# Fitting a minibinder to a NusG-like domain

How do you get a small helical protein to hold on to a largely oily surface with charges around its rim? Water has to be displaced from the nonpolar side chains, and whatever replaces it has to fit. That was the problem posed by our target, a NusG-like N-terminal domain-containing protein from Rhodobacterales. Every structure and outcome here was predicted by a model, and none was tested experimentally.

The target sequence: MLSLRSAQFIAATWHLVLCKPGQNHIACRNLRGMGFDVFMPLHMSDRRRRGRLQQEPMPVFKGYVFVSAGQGAGQWHKLRSTPGVAQLIGFAGGVPAQVPASVVAGLMERCDAEGLLQPDQDFARGERIRITSGPFTDFVTTIEHVDAESRVHVLLDLLGSKARVAIDPARIARAI

The starting binder, 68 residues long: SKLKELLKRSGGSMYKEFKEEFKEAIDKGESFDFIVIYLWIFFLSRSSEPISLEEFKELLEEFVEELQ

This is the structural model for those sequences.
């Protein structure tokens, strides 16, 4: 059953906004002030300051923020002239690029209350991985399941047969 | 792959930079779905090609298969 408000939420669309250099926070403040929903995921990143490395929160997507209409639907015509905003990313003919809502929601779920994207921490069935150490180094395979001890079970093609191997998560990385 | 051709056509060091961003995301342990989004935004910022996220995912999958 969909209420009128639920139907409006389902129709919500996310777009990409390029901020002027060093002005992501200015752009976010101004866009939010106009009623837009703005999402700027952060991660801790190394930054050299006075010759030493420091961890600082930095935008995951350097220079970009995600924007949805929110309460600012009547303000879209002003978006491109908003202080801190360089560009609404789009294609030929002026069509704004769209980011699927499920993508934005997934990123939000990984963020803590301060907007810091947490590490993608759990391996799951169906993920492709590469083995990084041991006798099966550089094999690429798909996770069959993860057991109660958090070991990752995979099938490897060995000598023309499928072998089941349990591997410590510390010895694998997600593969493409 | 078509993605490799598009990256080389975009000029200079784009193909090298793309691979470096890709490896960095892999080394951080990011999921493939996240890597697709991250690299798609990288591509949009440096290219005029009108490629949707879904199309980019397909191109990236083809690119990855060539690396295997």

Each design was built on, and compared with, the best one so far, which I'll call the template.

## F22D and I35V

The first design, F22D with I35V, scored far below the template. Binder Phe22, in helix 2, had rested against target Ile176, while Ile35, in helix 3, had no regular partner. The variant could not be placed reliably on the target. A charge in place of an oily ring may have been costly, but the mutations were not separated.

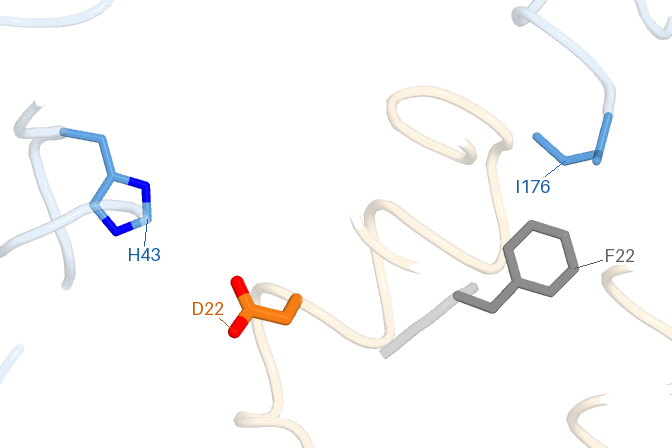
F22D near target His43 and Ile176, with the variant overlaid on the template's pose, the old side chain gray, the new one orange and target residues blue. In every panel, a dashed line is a polar contact in that particular model; the text follows the consensus of the predictions, so the two can differ.

## Y38F

Y38F, on its own, was predicted to be harmful. Binder Tyr38, in helix 3, had leaned on target Phe61, and without its hydroxyl the binding mode became uncertain. Phenylalanine keeps the ring, so that contact doesn't explain the loss.

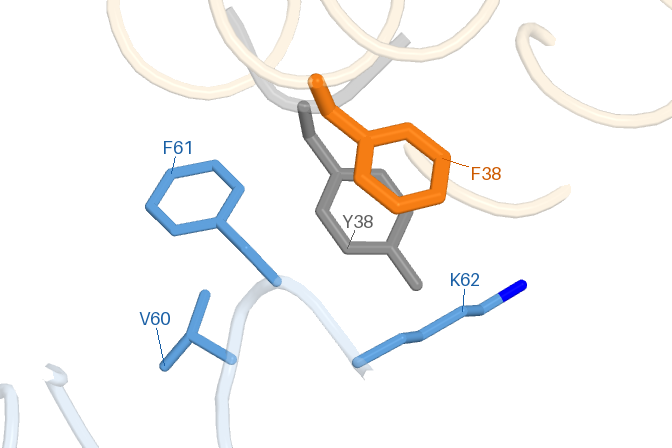
Y38F with target Val60, Phe61 and Lys62.

## I41Y

With I41Y we got a much poorer predicted binder, with no dependable placement. Binder Ile41, further along helix 3, had nestled among target Leu16, Phe61, Tyr64 and Phe66. That nonpolar cluster probably left little room for a large ring with a polar tip.

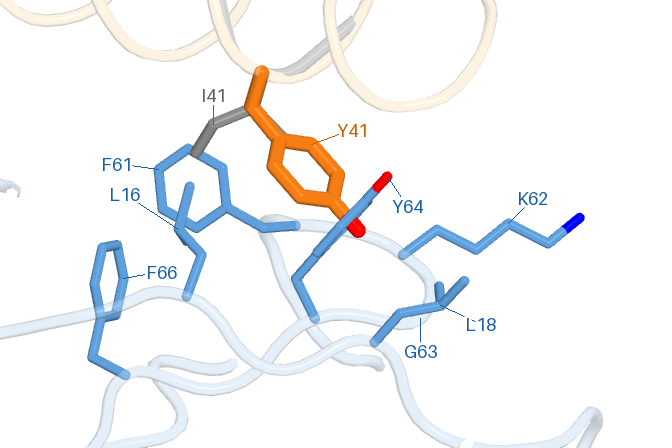
I41Y overlaid on the template's pose, amid target residues including Leu16, Phe61, Tyr64 and Phe66.

## F22I and P50I

F22I with P50I was computed to be strongly unfavorable. Binder Phe22 had met target Ile176, and the loop residue Pro50 had lain against target Phe91. Both positions stayed nonpolar, yet no convincing complex emerged. Perhaps shape mattered, or the backbone restraint that proline supplies.

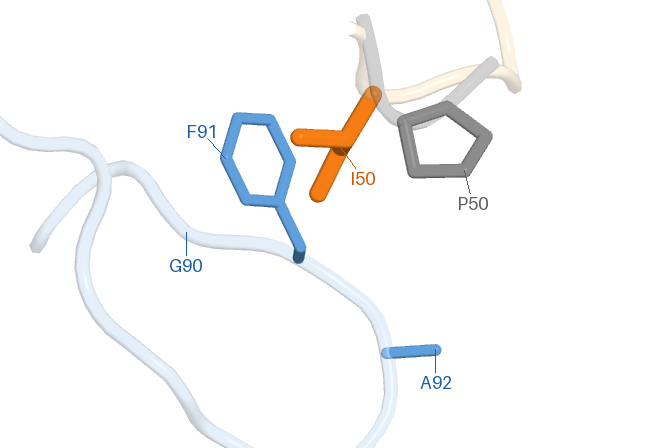
P50I overlaid on the template's pose, beside target Gly90, Phe91 and Ala92.

## E30W and I41W

Next, E30W with I41W scored far below the template, and its position on the target was unclear. Binder Glu30, in a loop, had formed a salt bridge with target Arg110, albeit near the like-charged Asp120. Tryptophan removed that charge, while the other mutation brought still more bulk to position 41. Either could have been responsible.

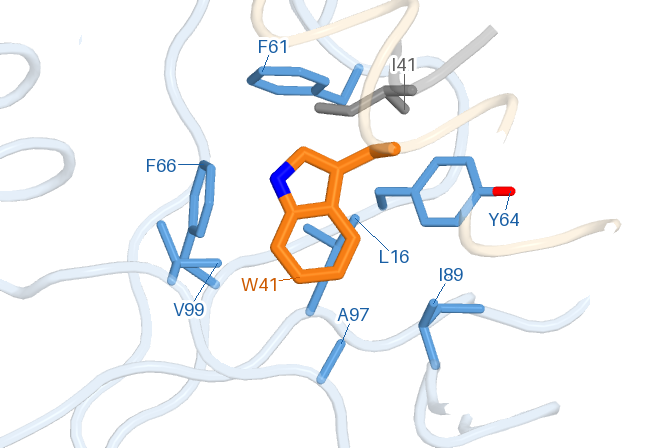
I41W among target residues including Leu16, Phe61, Tyr64 and Phe66.

## F32I and W40L

F32I and W40L together were predicted to be very harmful. In binder helix 3, Trp40 had covered target Val99, whereas Phe32 made no consistent contact. Trimming both rings may have cost interface area or internal support, but without a trustworthy model of the complex we couldn't tell.

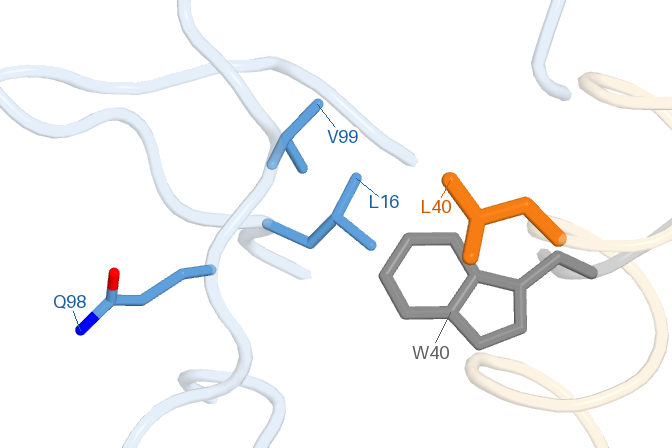
W40L overlaid on the template's pose, near target Leu16, Gln98 and Val99.

## L44I and V64I

The design carrying L44I and V64I was a much better predicted binder and became the template. Binder Leu44, in helix 3, had grazed target Leu16, Ile89 and Phe91; isoleucine grazed Leu16, Ile89 and Ala97. In helix 4, binder Val64 had touched target Ile176, but its replacement had no lasting contact. Elsewhere, binder Tyr38 gained target Val60, and binder Leu53 lost its packing against target Pro100. These small shifts don't explain so large a gain, and neither mutation can claim it alone.

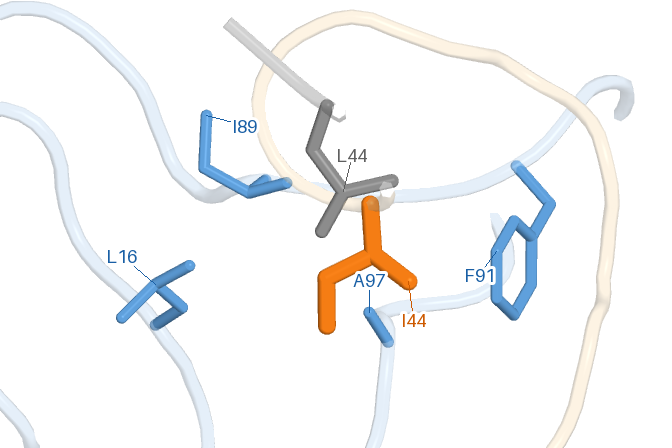
L44I with target Leu16, Ile89, Phe91 and Ala97.

## I41E and L53I

I41E with L53I was computed to be highly unfavorable, leaving the docking unresolved. Binder Ile41 had sat against target Leu16, Phe61 and Phe66, while Leu53, in helix 4, only brushed target Val103. Burying a carboxylate among oily groups is expensive, so I suspect the glutamate, though it was not tried alone.

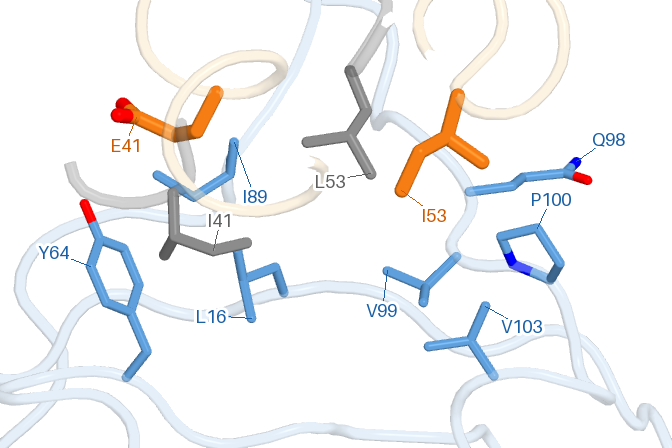
I41E and L53I with target residues including Leu16, Tyr64, Pro100 and Val103.

## S45I and P50K

Combining S45I and P50K gave a far poorer predicted binder. Binder Ser45, in helix 3, had fitted against target Tyr64, and Pro50 against target Phe91. No credible arrangement replaced those contacts. Isoleucine may have crowded the tyrosine, or a flexible, charged lysine may have been a poor substitute for proline's compact ring.

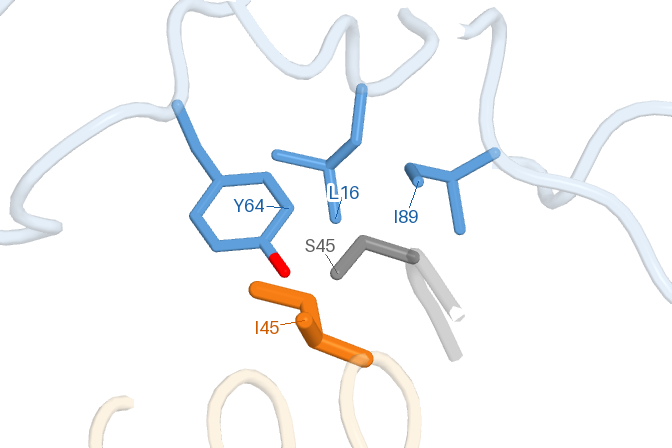
S45I near target Leu16, Tyr64 and Ile89.

## I35M

I35M was predicted to be helpful, and it was carried forward. Neither side chain at this helix 3 position held a steady contact with the target in this comparison. Its neighbors changed, however: binder Phe34 gained target Val60 and Phe61, Leu37's predecessor Ile37 gained Phe61, and Tyr38 let go of Val60. Methionine, unbranched and comfortable in helices, may have helped this helix settle.

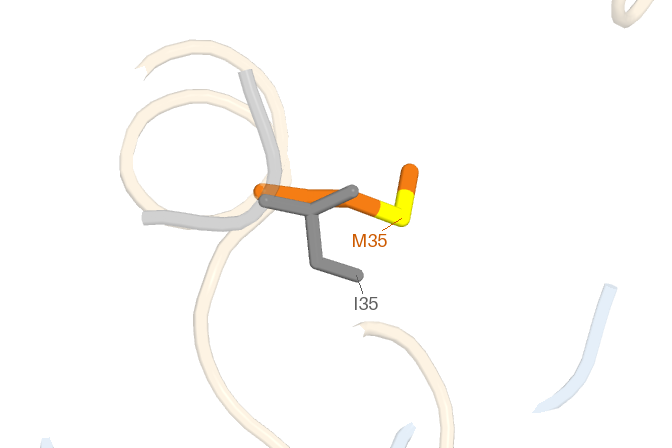
I35M with the old binder overlaid on the new pose, and no target residue near enough to be drawn.

## F34H

F34H scored far below the template. Binder Phe34, in helix 3, had packed against target Val60, Phe61 and Leu107; histidine met Leu117 instead. The salt bridge from binder Glu30 to target Arg110 vanished, and binder Asp33 came near the like-charged target Asp120. Binder Ile41 also lost target Phe66, although Tyr38 and Leu53 picked up contacts. A smaller, more polar ring apparently suited this greasy patch poorly.

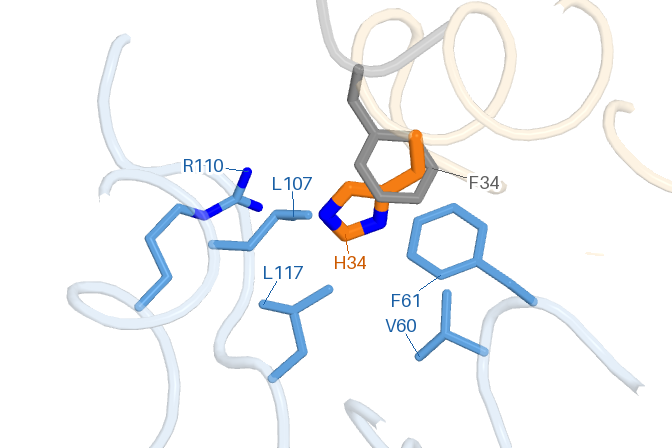
F34H with target Val60, Phe61, Leu107, Arg110 and Leu117.

## I26L and I37L

I26L with I37L was computed to be favorable, giving us a new template. In binder helix 2, Ile26 had only skimmed target Ile176, and leucine packed against it. In helix 3, Leu37 kept isoleucine's partners, target Phe61 and Val103. The binder shifted, and its Ile41 lost target Phe66. Leucine's different branching and greater liking for helices may have helped at either position.

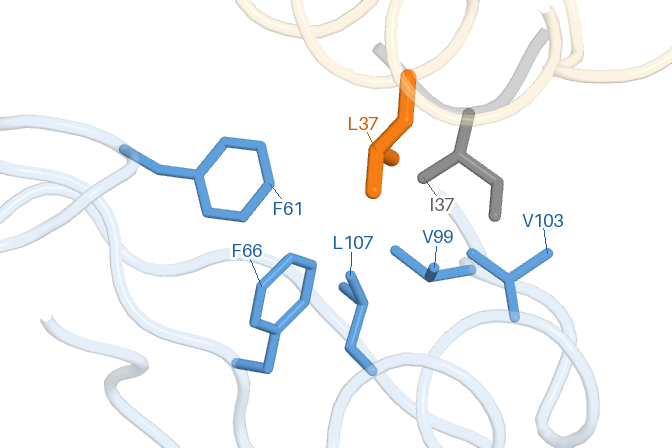
I37L with target Phe61, Phe66, Val99, Val103 and Leu107.

## S31F and Y38F

The pair S31F and Y38F was predicted to be severely harmful, with no well-defined complex. Binder Ser31, in a loop, had lightly touched target Arg174, and Tyr38 had still leaned on target Phe61. Y38F had already scored poorly on an earlier template, so we can't simply blame the new bulk at 31.

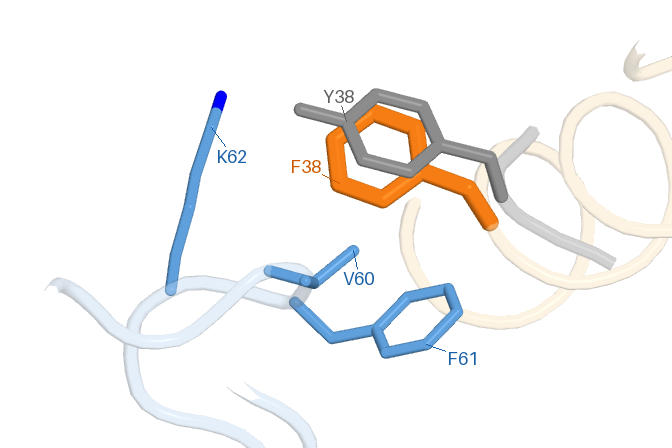
Y38F overlaid on the template's pose, beside target Val60, Phe61 and Lys62.

## F22T and F34W

F22T with F34W made a much poorer predicted binder, whose placement was doubtful. Binder Phe22 by then had no stable target contact, while Phe34 lay against target Val60, Phe61 and Leu107. Tryptophan may have been too large for that patch, or threonine may have weakened the binder's own fold.

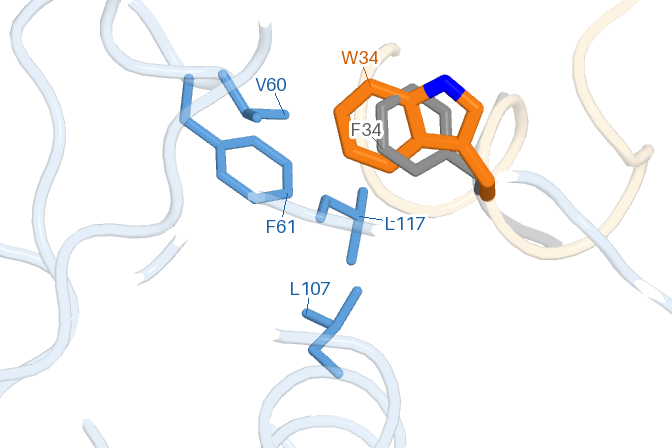
F34W with target Val60, Phe61, Leu107 and Leu117.

## L26Y and E49L

L26Y with E49L was predicted to be harmless, scoring about level with the template, which we kept. Binder Tyr26 preserved leucine's contact with target Ile176 and added packing and hydrogen bonds to target Arg130. At binder loop position 49, leucine grazed target Phe91 just as glutamate had. Meanwhile, binder Phe34 lost target Leu107, perhaps offsetting the new contacts.

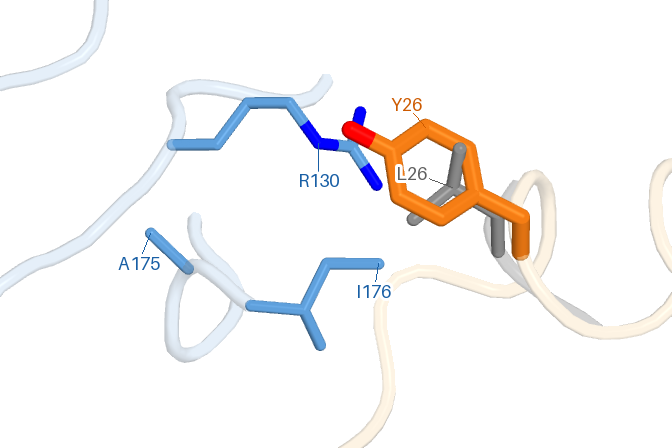
L26Y with target Arg130, Ala175 and Ile176.

## What this target wants

The best design carried I26L, I35M, I37L, L44I and V64I. It scored far above the start, and its interface was predicted with confidence.

Its sequence: SKLKELLKRSGGSMYKEFKEEFKEALDKGESFDFMVLYLWIFFISRSSEPISLEEFKELLEEFIEELQ

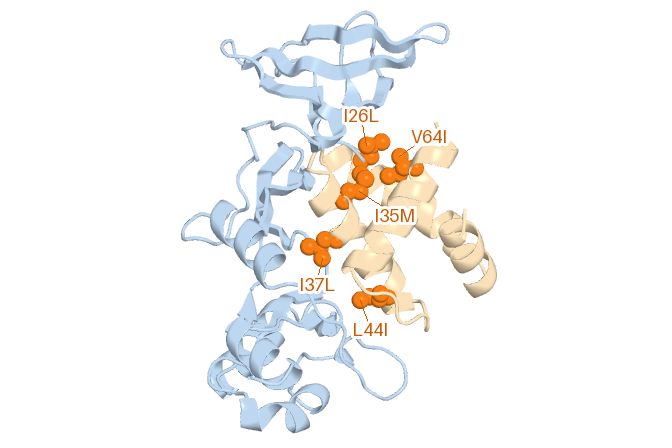
The whole final complex, with the target pale blue, the binder pale orange and side chains that differ from the start as orange spheres.

So what do the predictions favor? Above all, a closely fitted, mostly nonpolar face on binder helix 3. That means compact isoleucine at 41, against target Leu16, Phe61 and Tyr64; phenylalanine at 34, against target Val60, Phe61 and Leu107; and tyrosine at 38, beside target Phe61. Methionine was preferred to isoleucine at 35, and in the final model it joined binder Leu26, Phe32 and Ile64 around target Ile176.

Other positions were only changed in pairs, so the evidence is softer. The favored design had aliphatic Leu37 on target Phe61 and Val103, broad Trp40 on Val99, Ile44 and Pro50 on Phe91, and small Ser45 hydrogen-bonded to Tyr64. Its acidic residues formed salt bridges at the rim: Glu21 and Glu24 with target Lys62, and Glu30 with target Arg110.

The predictions argue against large rings or charge at binder position 41, against histidine and possibly tryptophan at 34, and against removing the hydroxyl at 38. They favor side chains matched in size and shape to the oily center, with charges kept at its edge.